The target is a bacterial cytoplasmic protein with this sequence: MEALFDPRDLLELAAARMPFGKYRGWLLIDLPEPYVVWFARQGFPEGKLGRMLQALYEIKANGLEALFDPLREPFRPHEKRR

The starting design is an 87-residue minibinder: MYSEEEKKEIEKLVKKAFDLVADIVKNSSLETIIIASKIFFAIALFFYKDDLEKFEKVINKLFELLRKLGKYEALKELKEYYKKTMQ

In silico complex, binder last:
């Protein structure tokens, strides 16, 4: 599957929250993998939310979550310099 | 606008991300390399959107890494992606 990422959607993904459903209000990046996989099988929502969920699915499927950490905002209280 | 201390921390974060991508380029499939590289573009955009010179520098470091390691199909696809999305 060819994935097309807009970098601006990736930046928004880092702070976005699920607007509906079982996990309403959860950060998208904290959604359980089975739930994200369910969207992949049923179809992602239209628009930006759908693109962010698809990107999240591909990040998880490729084991790239650690690379995404810098996008969770620098200088958060619990982050260390590295 | 970032302070000098924040700029130093940003450089460390970007370097850490680049080092992770370099490991991925050496050890992963084409699909994974492309996705990791696109995430790196977003990281570069987030931290360097107001500093075009540094932004282009770190992007070009990624392209050179791909070229140096012989990842020519990934390099070709990512240059087209960059052109279409970041102009």
């Amino acid at each position: 599957m060819e994935a097309l990422f807009d970098p601006r959607d990736l930046l928004e993904l880092a702070a976005a929250r699920m607007p509906f459903g079982k996990y309403r209000g959860w950060l998208l990046i904290d959604l359980p993998e089975p739930y994200v996989v369910w969207f992949a099988r049923q179809g992602f929502p239209e628009g930006k939310l759908g693109r962010m969920l698809q990107a999240l699915y591909e990040i998880k499927a490729n084991g790239l979550e650690a690379l995404f950490d810098p996008l969770r905002e620098p200088f958060r209280p619990h982050e260390k310099r590295r | 606008m970032y302070s000098e201390e924040e700029k130093k921390e940003i450089e460390k974060l970007v370097k850490k991300a680049f080092d992770l991508v370099a490991d991925i380029v050496k050890n992963s499939s084409l699909e994974t390399i492309i996705i990791a590289s696109k995430i790196f573009f977003a990281i570069a955009l987030f931290f360097y959107k107001d500093d075009l010179e540094k932004f282009e520098k770190v992007i070009n470091k990624l392209f050179e890494l791909l070229r140096k390691l012989g990842k020519y199909e990934a390099l070709k696809e990512l240059k087209e992606y960059y052109k279409k999305t970041m102009q």

The site on the target is largely hydrophobic. Its helices contribute Pro7, Leu10, Leu11, Ile59, Leu64, Leu67, Phe68 and Leu71, with polar Glu58 and Asn62 alongside, while loops supply Phe5, Pro74 and Phe75. The starting binder lays helix 2 across this surface, flanked by helices 1 and 4. All structures and binding outcomes described here come from computation, and none has been measured. Each mutant is compared with the parent sequence, meaning the best design up to that point.

## Mutant 1: I39E

I39E comes out behind in the prediction. Ile39, in the binder's helix 2, nestles among the target's Ile59, Leu64, Leu67 and Phe68. Glutamate reaches only Ile59 and Leu67, and binder Thr32 also loses its packing against target Asn62. A carboxylate is costly to remove from water, and these nonpolar neighbours probably offer little in return.

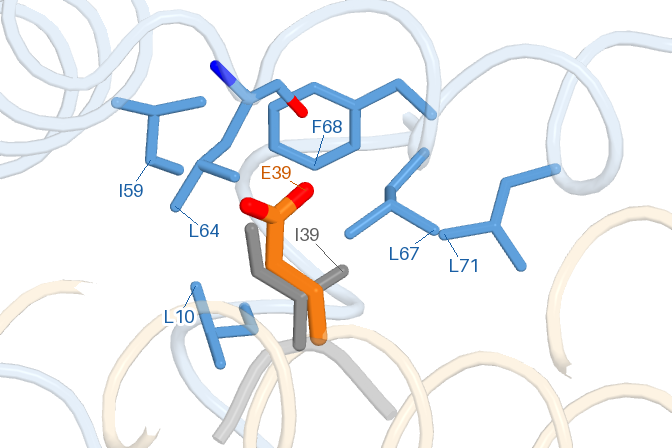
The I39E swap near target Ile59, Leu64, Leu67 and Phe68, with the old side chain gray, the new one orange and target residues blue. Each close-up shows one of several predicted models, with close polar atoms joined by dashes; only those that persist from model to model count as bonds in the text.

## Mutant 2: L13N + A17L

Predicted affinity is higher with L13N + A17L, two swaps in helix 1. Binder Ala17 only grazes the target's Leu67 and Pro70, whereas the longer leucine rests against Leu67. Binder Leu13 has a marginal contact with target Pro74, which asparagine gives up. The added hydrophobic packing is a plausible cause, though neither swap is tested alone. Both enter the parent sequence.

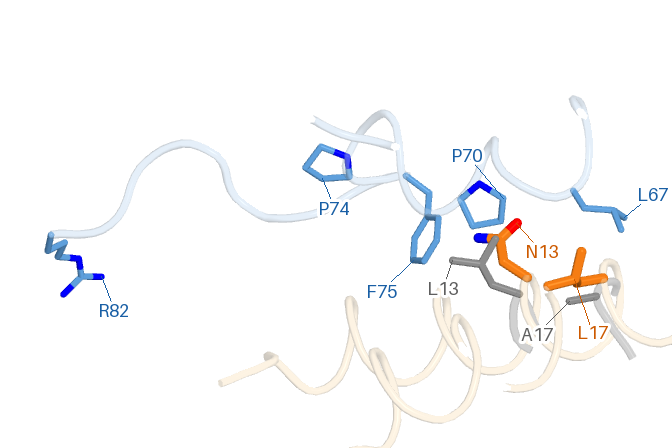
L13N + A17L, shown with target Leu67, Pro70, Pro74 and Phe75.

## Mutant 3: E6W + I35K + A36T + K38I

The calculation strongly disfavors E6W + I35K + A36T + K38I. The binder settles in a different position, with its Trp6 against target Pro74 and Pro77 and its residue 38 moving from target Phe5 to Leu4. Binder Lys35 hydrogen-bonds to target Asn62 but leaves Leu64, which binder Thr36 only brushes. Binder Val21 and Ile24 lose their contacts too. The new interactions apparently cannot make up for loosening the hold on the target's Leu64 and Leu67.

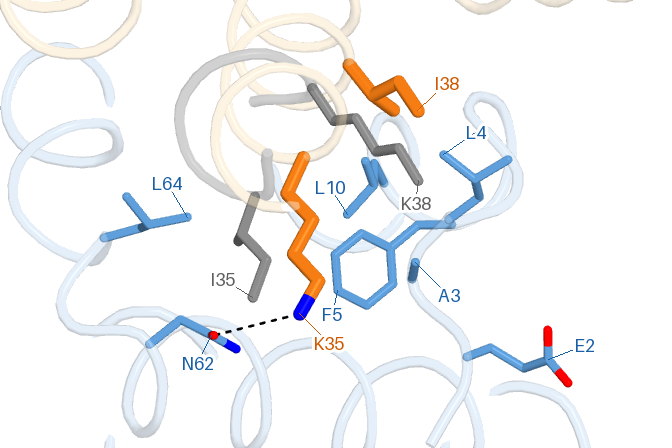
The I35K and K38I swaps beside target Leu4, Phe5, Asn62 and Leu64.

## Mutant 4: K38R + I39D + F47A + E77I

K38R + I39D + F47A + E77I is expected to be a much weaker binder. No reliable arrangement of the complex emerges, so only the old contacts offer clues. Aspartate puts a charge at binder position 39, as glutamate did, and alanine removes the Phe47 ring that covers target Pro70, Leu71 and Phe75. Either could be damaging, and neither can be separated from the other swaps.

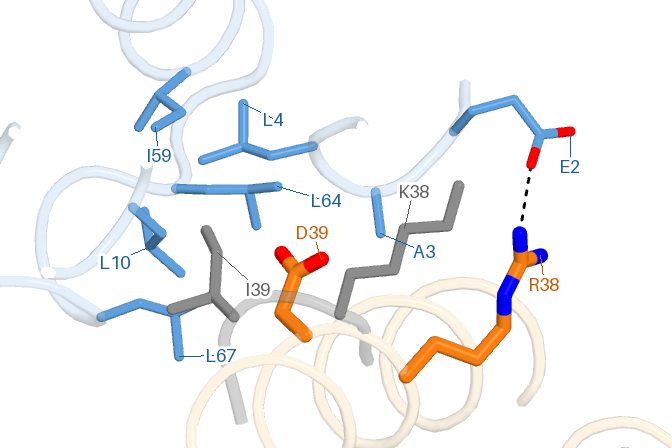
I39D and K38R, drawn with target Leu4, Leu10, Ile59, Leu64 and Leu67.

## Mutant 5: L17V + I24R + A42D + F46W

L17V + I24R + A42D + F46W falls far behind in the prediction, and its placement on the target is uncertain. In the parent sequence, binder Ile24 meets target Leu64 and Leu67, while binder Ala42 lies against target Pro7 and Leu10. Charges at both positions probably suit these surfaces poorly. The shorter side chain at 17 and the larger ring at 46 may add to the cost.

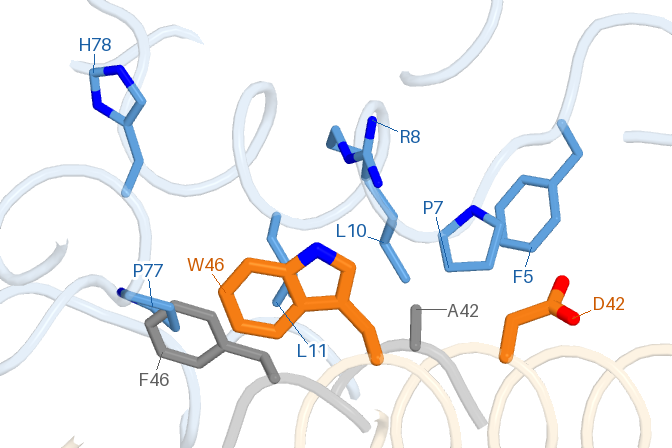
A42D and F46W near target Pro7, Leu10, Leu11 and Pro77.

## Mutant 6: I35V

I35V is a poorer predicted binder. Ile35 in helix 2 spans the target's Phe5 and Leu64. Valine, one carbon smaller, keeps Leu64 but meets Leu4 in place of Phe5, and the hydrogen bond from binder Tyr81 to the backbone of target Phe5 disappears. The reach of isoleucine may help steady this end of the site.

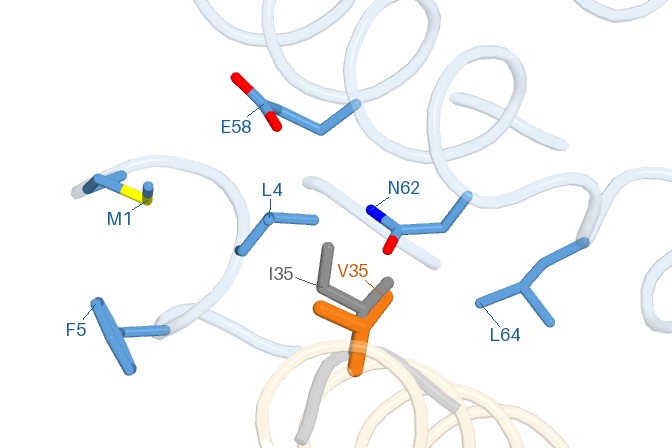
I35V among target Leu4, Phe5, Asn62 and Leu64.

## Mutant 7: I43P

With I43P, predicted affinity is much lower. Proline still touches target Leu71, as binder Ile43 does, but the binder shifts, bringing its Leu17 onto target Pro70 and costing its Thr32 the packing against target Asn62. Proline cannot donate a backbone hydrogen bond, so it probably distorts helix 2, which carries much of the interface.

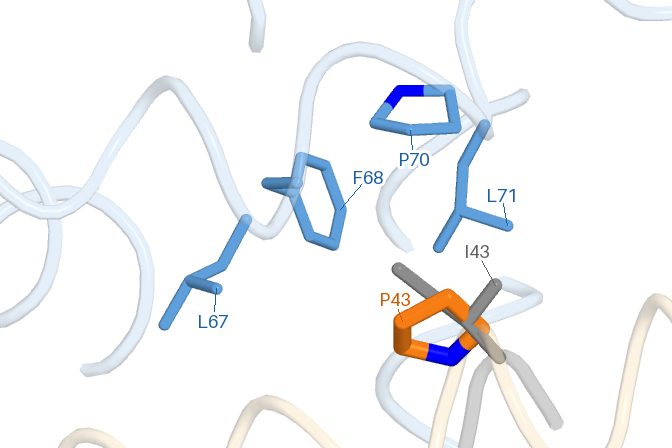
I43P next to target Leu67, Phe68, Pro70 and Leu71.

## Mutant 8: N13W + I35V + F47Y + Y81I

N13W + I35V + F47Y + Y81I is heavily disfavored by the calculation. Binder Trp13 finds no lasting partner, and Val35 here retains target Phe5 and Leu64. Binder Tyr47 only skims target Pro70 and Phe75, losing Leu71. In helix 4, Ile81 cannot reproduce the tyrosine's hydrogen bond to the backbone of target Phe5, and both it and Thr85 part from target Pro7. Weakening two separate regions may explain the size of the drop.

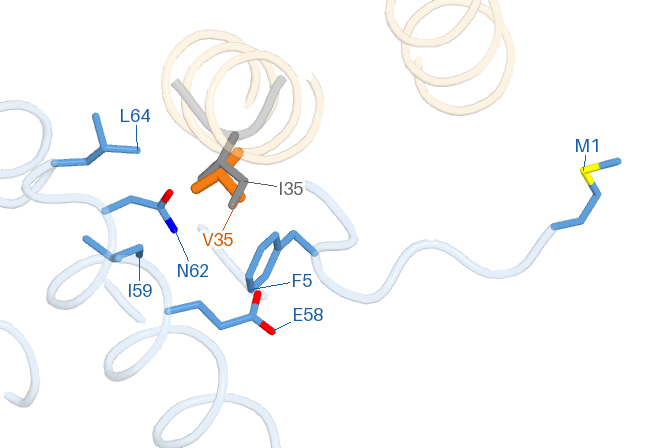
The I35V swap with target Phe5, Glu58, Ile59, Asn62 and Leu64.

## Mutant 9: N13W + E77H

N13W + E77H is expected to bind more weakly. This time binder Trp13 reaches target Pro70 and Phe75, while position 77 remains out of contact. An unfavorable approach between binder Glu31 and target Glu58 also vanishes. Both changes look helpful, so the contacts do not explain the result.

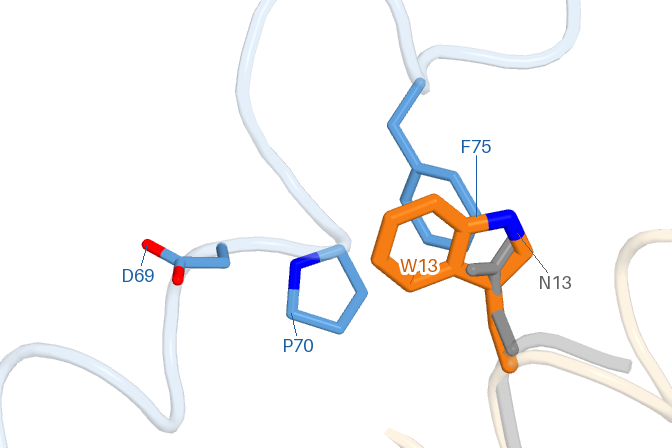
N13W beside target Asp69, Pro70 and Phe75.

## Mutant 10: S3N + I35G

The prediction places S3N + I35G behind the parent sequence. Binder position 3, in a loop, engages the target in neither form. Glycine at 35 loses target Phe5 and scarcely reaches Leu64, which binder Ile24 also lets go. Binder Phe41 and Phe46 gain contacts with target Pro7 and Pro77, respectively. As with valine, lost bulk at 35 is the likely problem, and glycine also tends to destabilize helices.

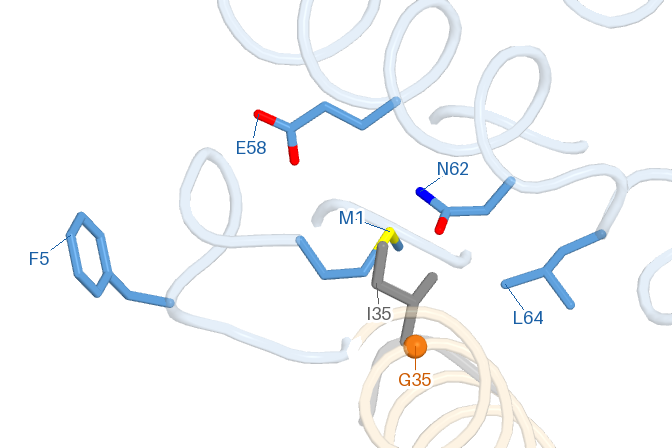
I35G, shown with target Met1, Phe5, Asn62 and Leu64.

## Mutant 11: E6K + I43L

Predicted affinity drops with E6K + I43L. Binder Leu43 meets target Leu71 just as isoleucine does. Binder Glu6 has only a fleeting contact with target Arg81, and lysine has no persistent one. The charge reversal or the altered branching could matter, but the contacts do not settle the cause.

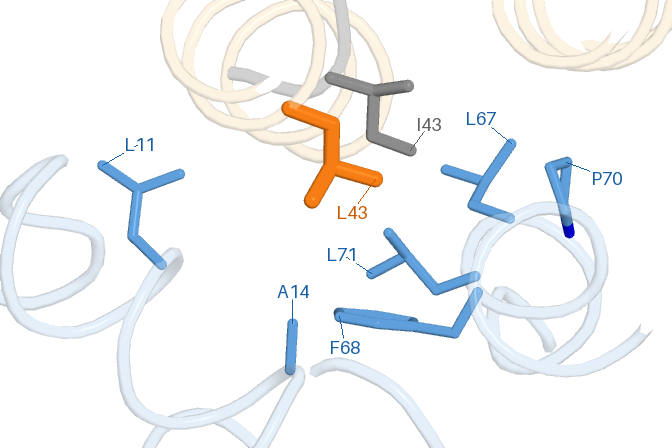
I43L among target Leu11, Leu67, Phe68 and Leu71.

## Mutant 12: E6F + A42S

E6F + A42S is a far poorer predicted binder. Binder Phe6 gains a contact with target Phe75, and Ser42 keeps alanine's partners, target Pro7 and Leu10. No packing is visibly lost. One possible explanation is that the serine hydroxyl is buried against nonpolar groups without a hydrogen-bond partner, although E6F could share the blame.

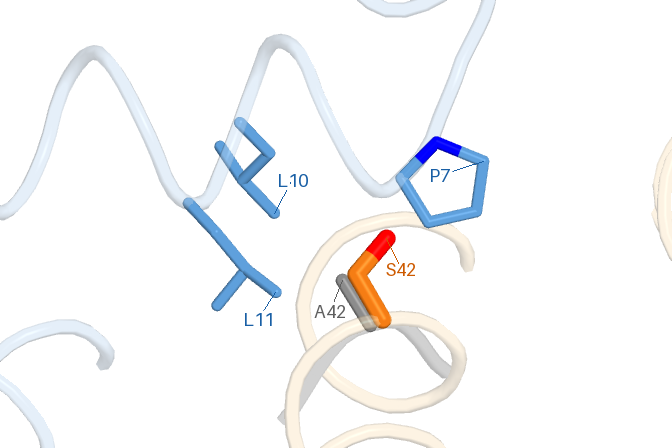
A42S facing target Pro7, Leu10 and Leu11.

## Mutant 13: E5K

E5K leaves predicted affinity essentially unchanged. Neither glutamate nor lysine at this position in helix 1 maintains contact with the target, which probably explains why a charge reversal is tolerated. The parent sequence keeps Glu5.

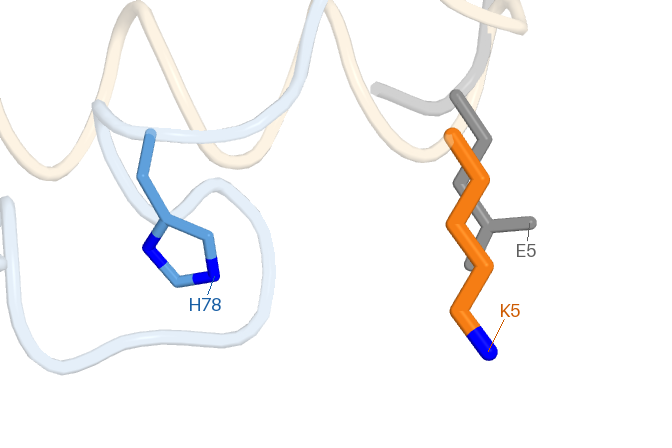
E5K, drawn with target His78.

## Mutant 14: E9L + V21Y + A36Y + Y81A

E9L + V21Y + A36Y + Y81A comes out far behind in the prediction, with no dependable model of the complex. In the parent sequence, the binder's small Val21 and Ala36 sit against target Leu67 and Leu64, respectively, where tyrosines may not fit. The mutant also replaces binder Glu9, a neighbour of target Phe75, and removes the hydrogen-bonding hydroxyl of binder Tyr81. No single swap can be held responsible.

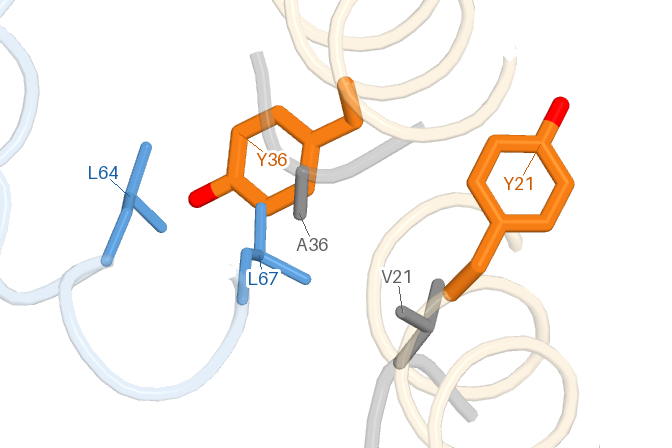
A36Y and V21Y near target Leu64 and Leu67.

## Mutant 15: T32V

The calculation disfavors T32V. Binder Thr32, in helix 2, hydrogen-bonds to target Asn62 and lies against both Asn62 and Leu64. Valine has a similar shape and keeps that packing, but lacks the hydroxyl, and binder Ile24 and Ala36 both lose target Leu64. The cost may come from keeping a branched side chain here without a polar bond to hold it in place.

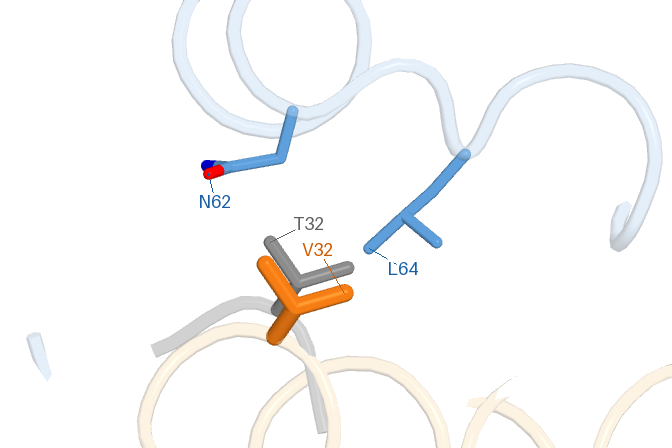
T32V beside target Asn62 and Leu64.

## Mutant 16: E31R + I43V + F46H + G70K

E31R + I43V + F46H + G70K is expected to be a weaker binder. Binder Arg31 turns the repulsion with target Glu58 into a salt bridge, Val43 keeps target Leu71, and position 70 stays out of contact. However, where binder Phe46 spans target Leu11 and Leu71, the smaller, more polar histidine reaches only Leu11. That loss may outweigh the salt bridge, though replacing a flexible loop glycine could also contribute.

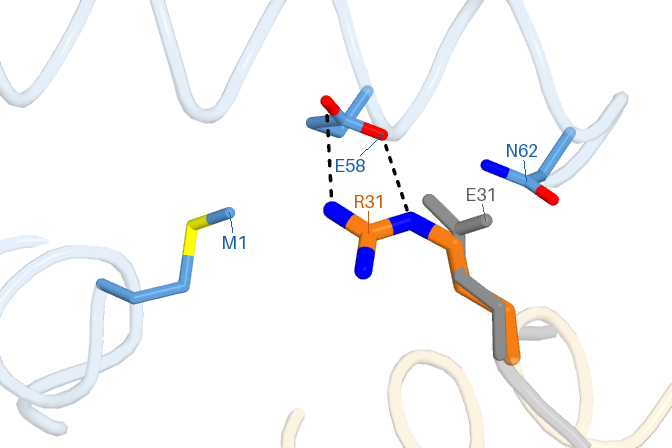
E31R with target Met1, Glu58 and Asn62.

## Mutant 17: L20Q

L20Q comes out ahead in the prediction. Binder position 20, in helix 1, lies against target Leu67 with either side chain, so the contacts give no clear reason. Glutamine may keep the packing through its methylene groups while presenting its amide to water. Gln20 is carried into the parent sequence.

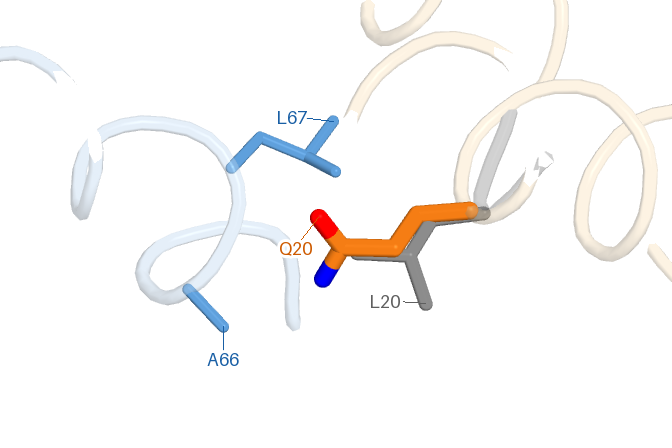
L20Q next to target Ala66 and Leu67.

## Mutant 18: S3T + T32A + F41I + I43V

S3T + T32A + F41I + I43V is a better predicted binder. Binder Ile41 reaches target Pro7, which Phe41 does not steadily do, and Val43 touches target Pro70 as well as Leu71. Binder Leu45 gains target Leu11, while Thr3 stays out of contact. Binder Ala32 gives up target Leu64 and the hydrogen bond to Asn62, but binder Glu31 now supplies a bond to Asn62, a replacement not seen with Val32. These gains appear to outweigh the further losses of binder Val21 with target Leu67 and binder Ile39 with target Leu64. All four swaps are kept, and the credit belongs to the set.

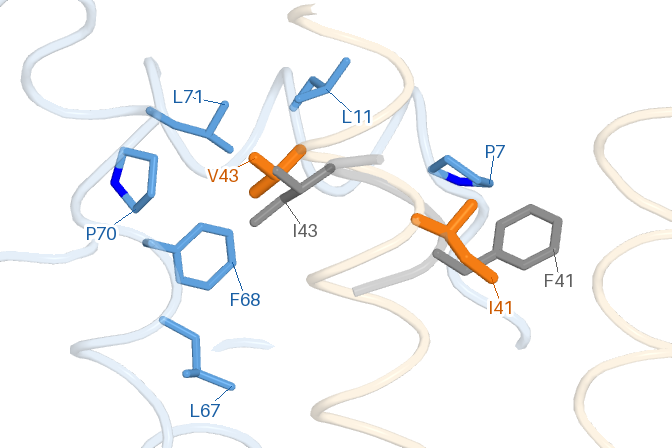
I43V and F41I, shown with target Pro7, Leu11, Pro70 and Leu71.

## The final design and what the target favors

Mutant 18 is the best design overall: MYTEEEKKEIEKNVKKLFDQVADIVKNSSLEAIIIASKIFIAVALFFYKDDLEKFEKVINKLFELLRKLGKYEALKELKEYYKKTMQ

It differs from the start by S3T + L13N + A17L + L20Q + T32A + F41I + I43V. Its predicted affinity is much higher than that of the starting design, and its interface is modelled with confidence.

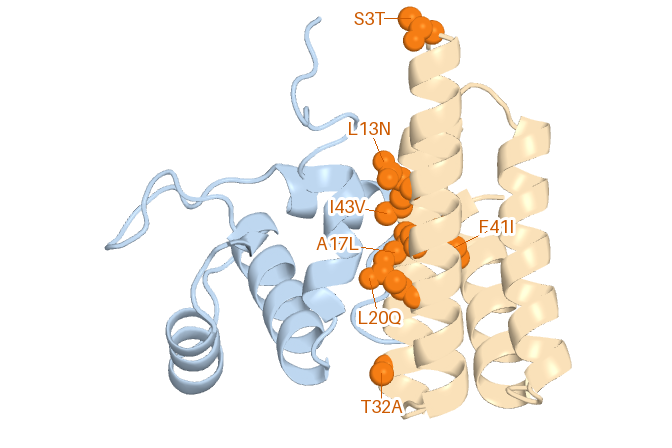
The whole final complex, with the target pale blue, the binder pale orange and the side chains that differ from the start as orange spheres.

The predictions favor an unbroken helix 2 with a closely fitted nonpolar face. Binder Ile35 lies against target Leu64, and Ile39 against Ile59, Leu67 and Phe68; both fare better than the single swaps tried there. The combined swaps suggest keeping small alanines at binder positions 36 and 42, aliphatic side chains at 41 and 43, and phenylalanines at 46 and 47, together covering target Leu64, Pro7, Leu10, Leu11, Pro70 and Leu71. From helix 1, binder Leu17 and Ile24 cover target Leu67, with glutamine preferred to leucine at 20.

Polar groups seem most useful where they have a partner. The better designs keep the bond from binder Tyr81 to the backbone of target Phe5, and a bond to target Asn62 from binder position 31 or 32. The calculations argue against charge at 39, a shorter side chain at 35, valine at 32 and proline at 43. Less directly, they warn against polar groups at 42 and 46 and bulky rings at 21 and 36. Large aromatics at binder positions 6 and 13 can add contacts, yet no mutant carrying one is predicted to bind more strongly.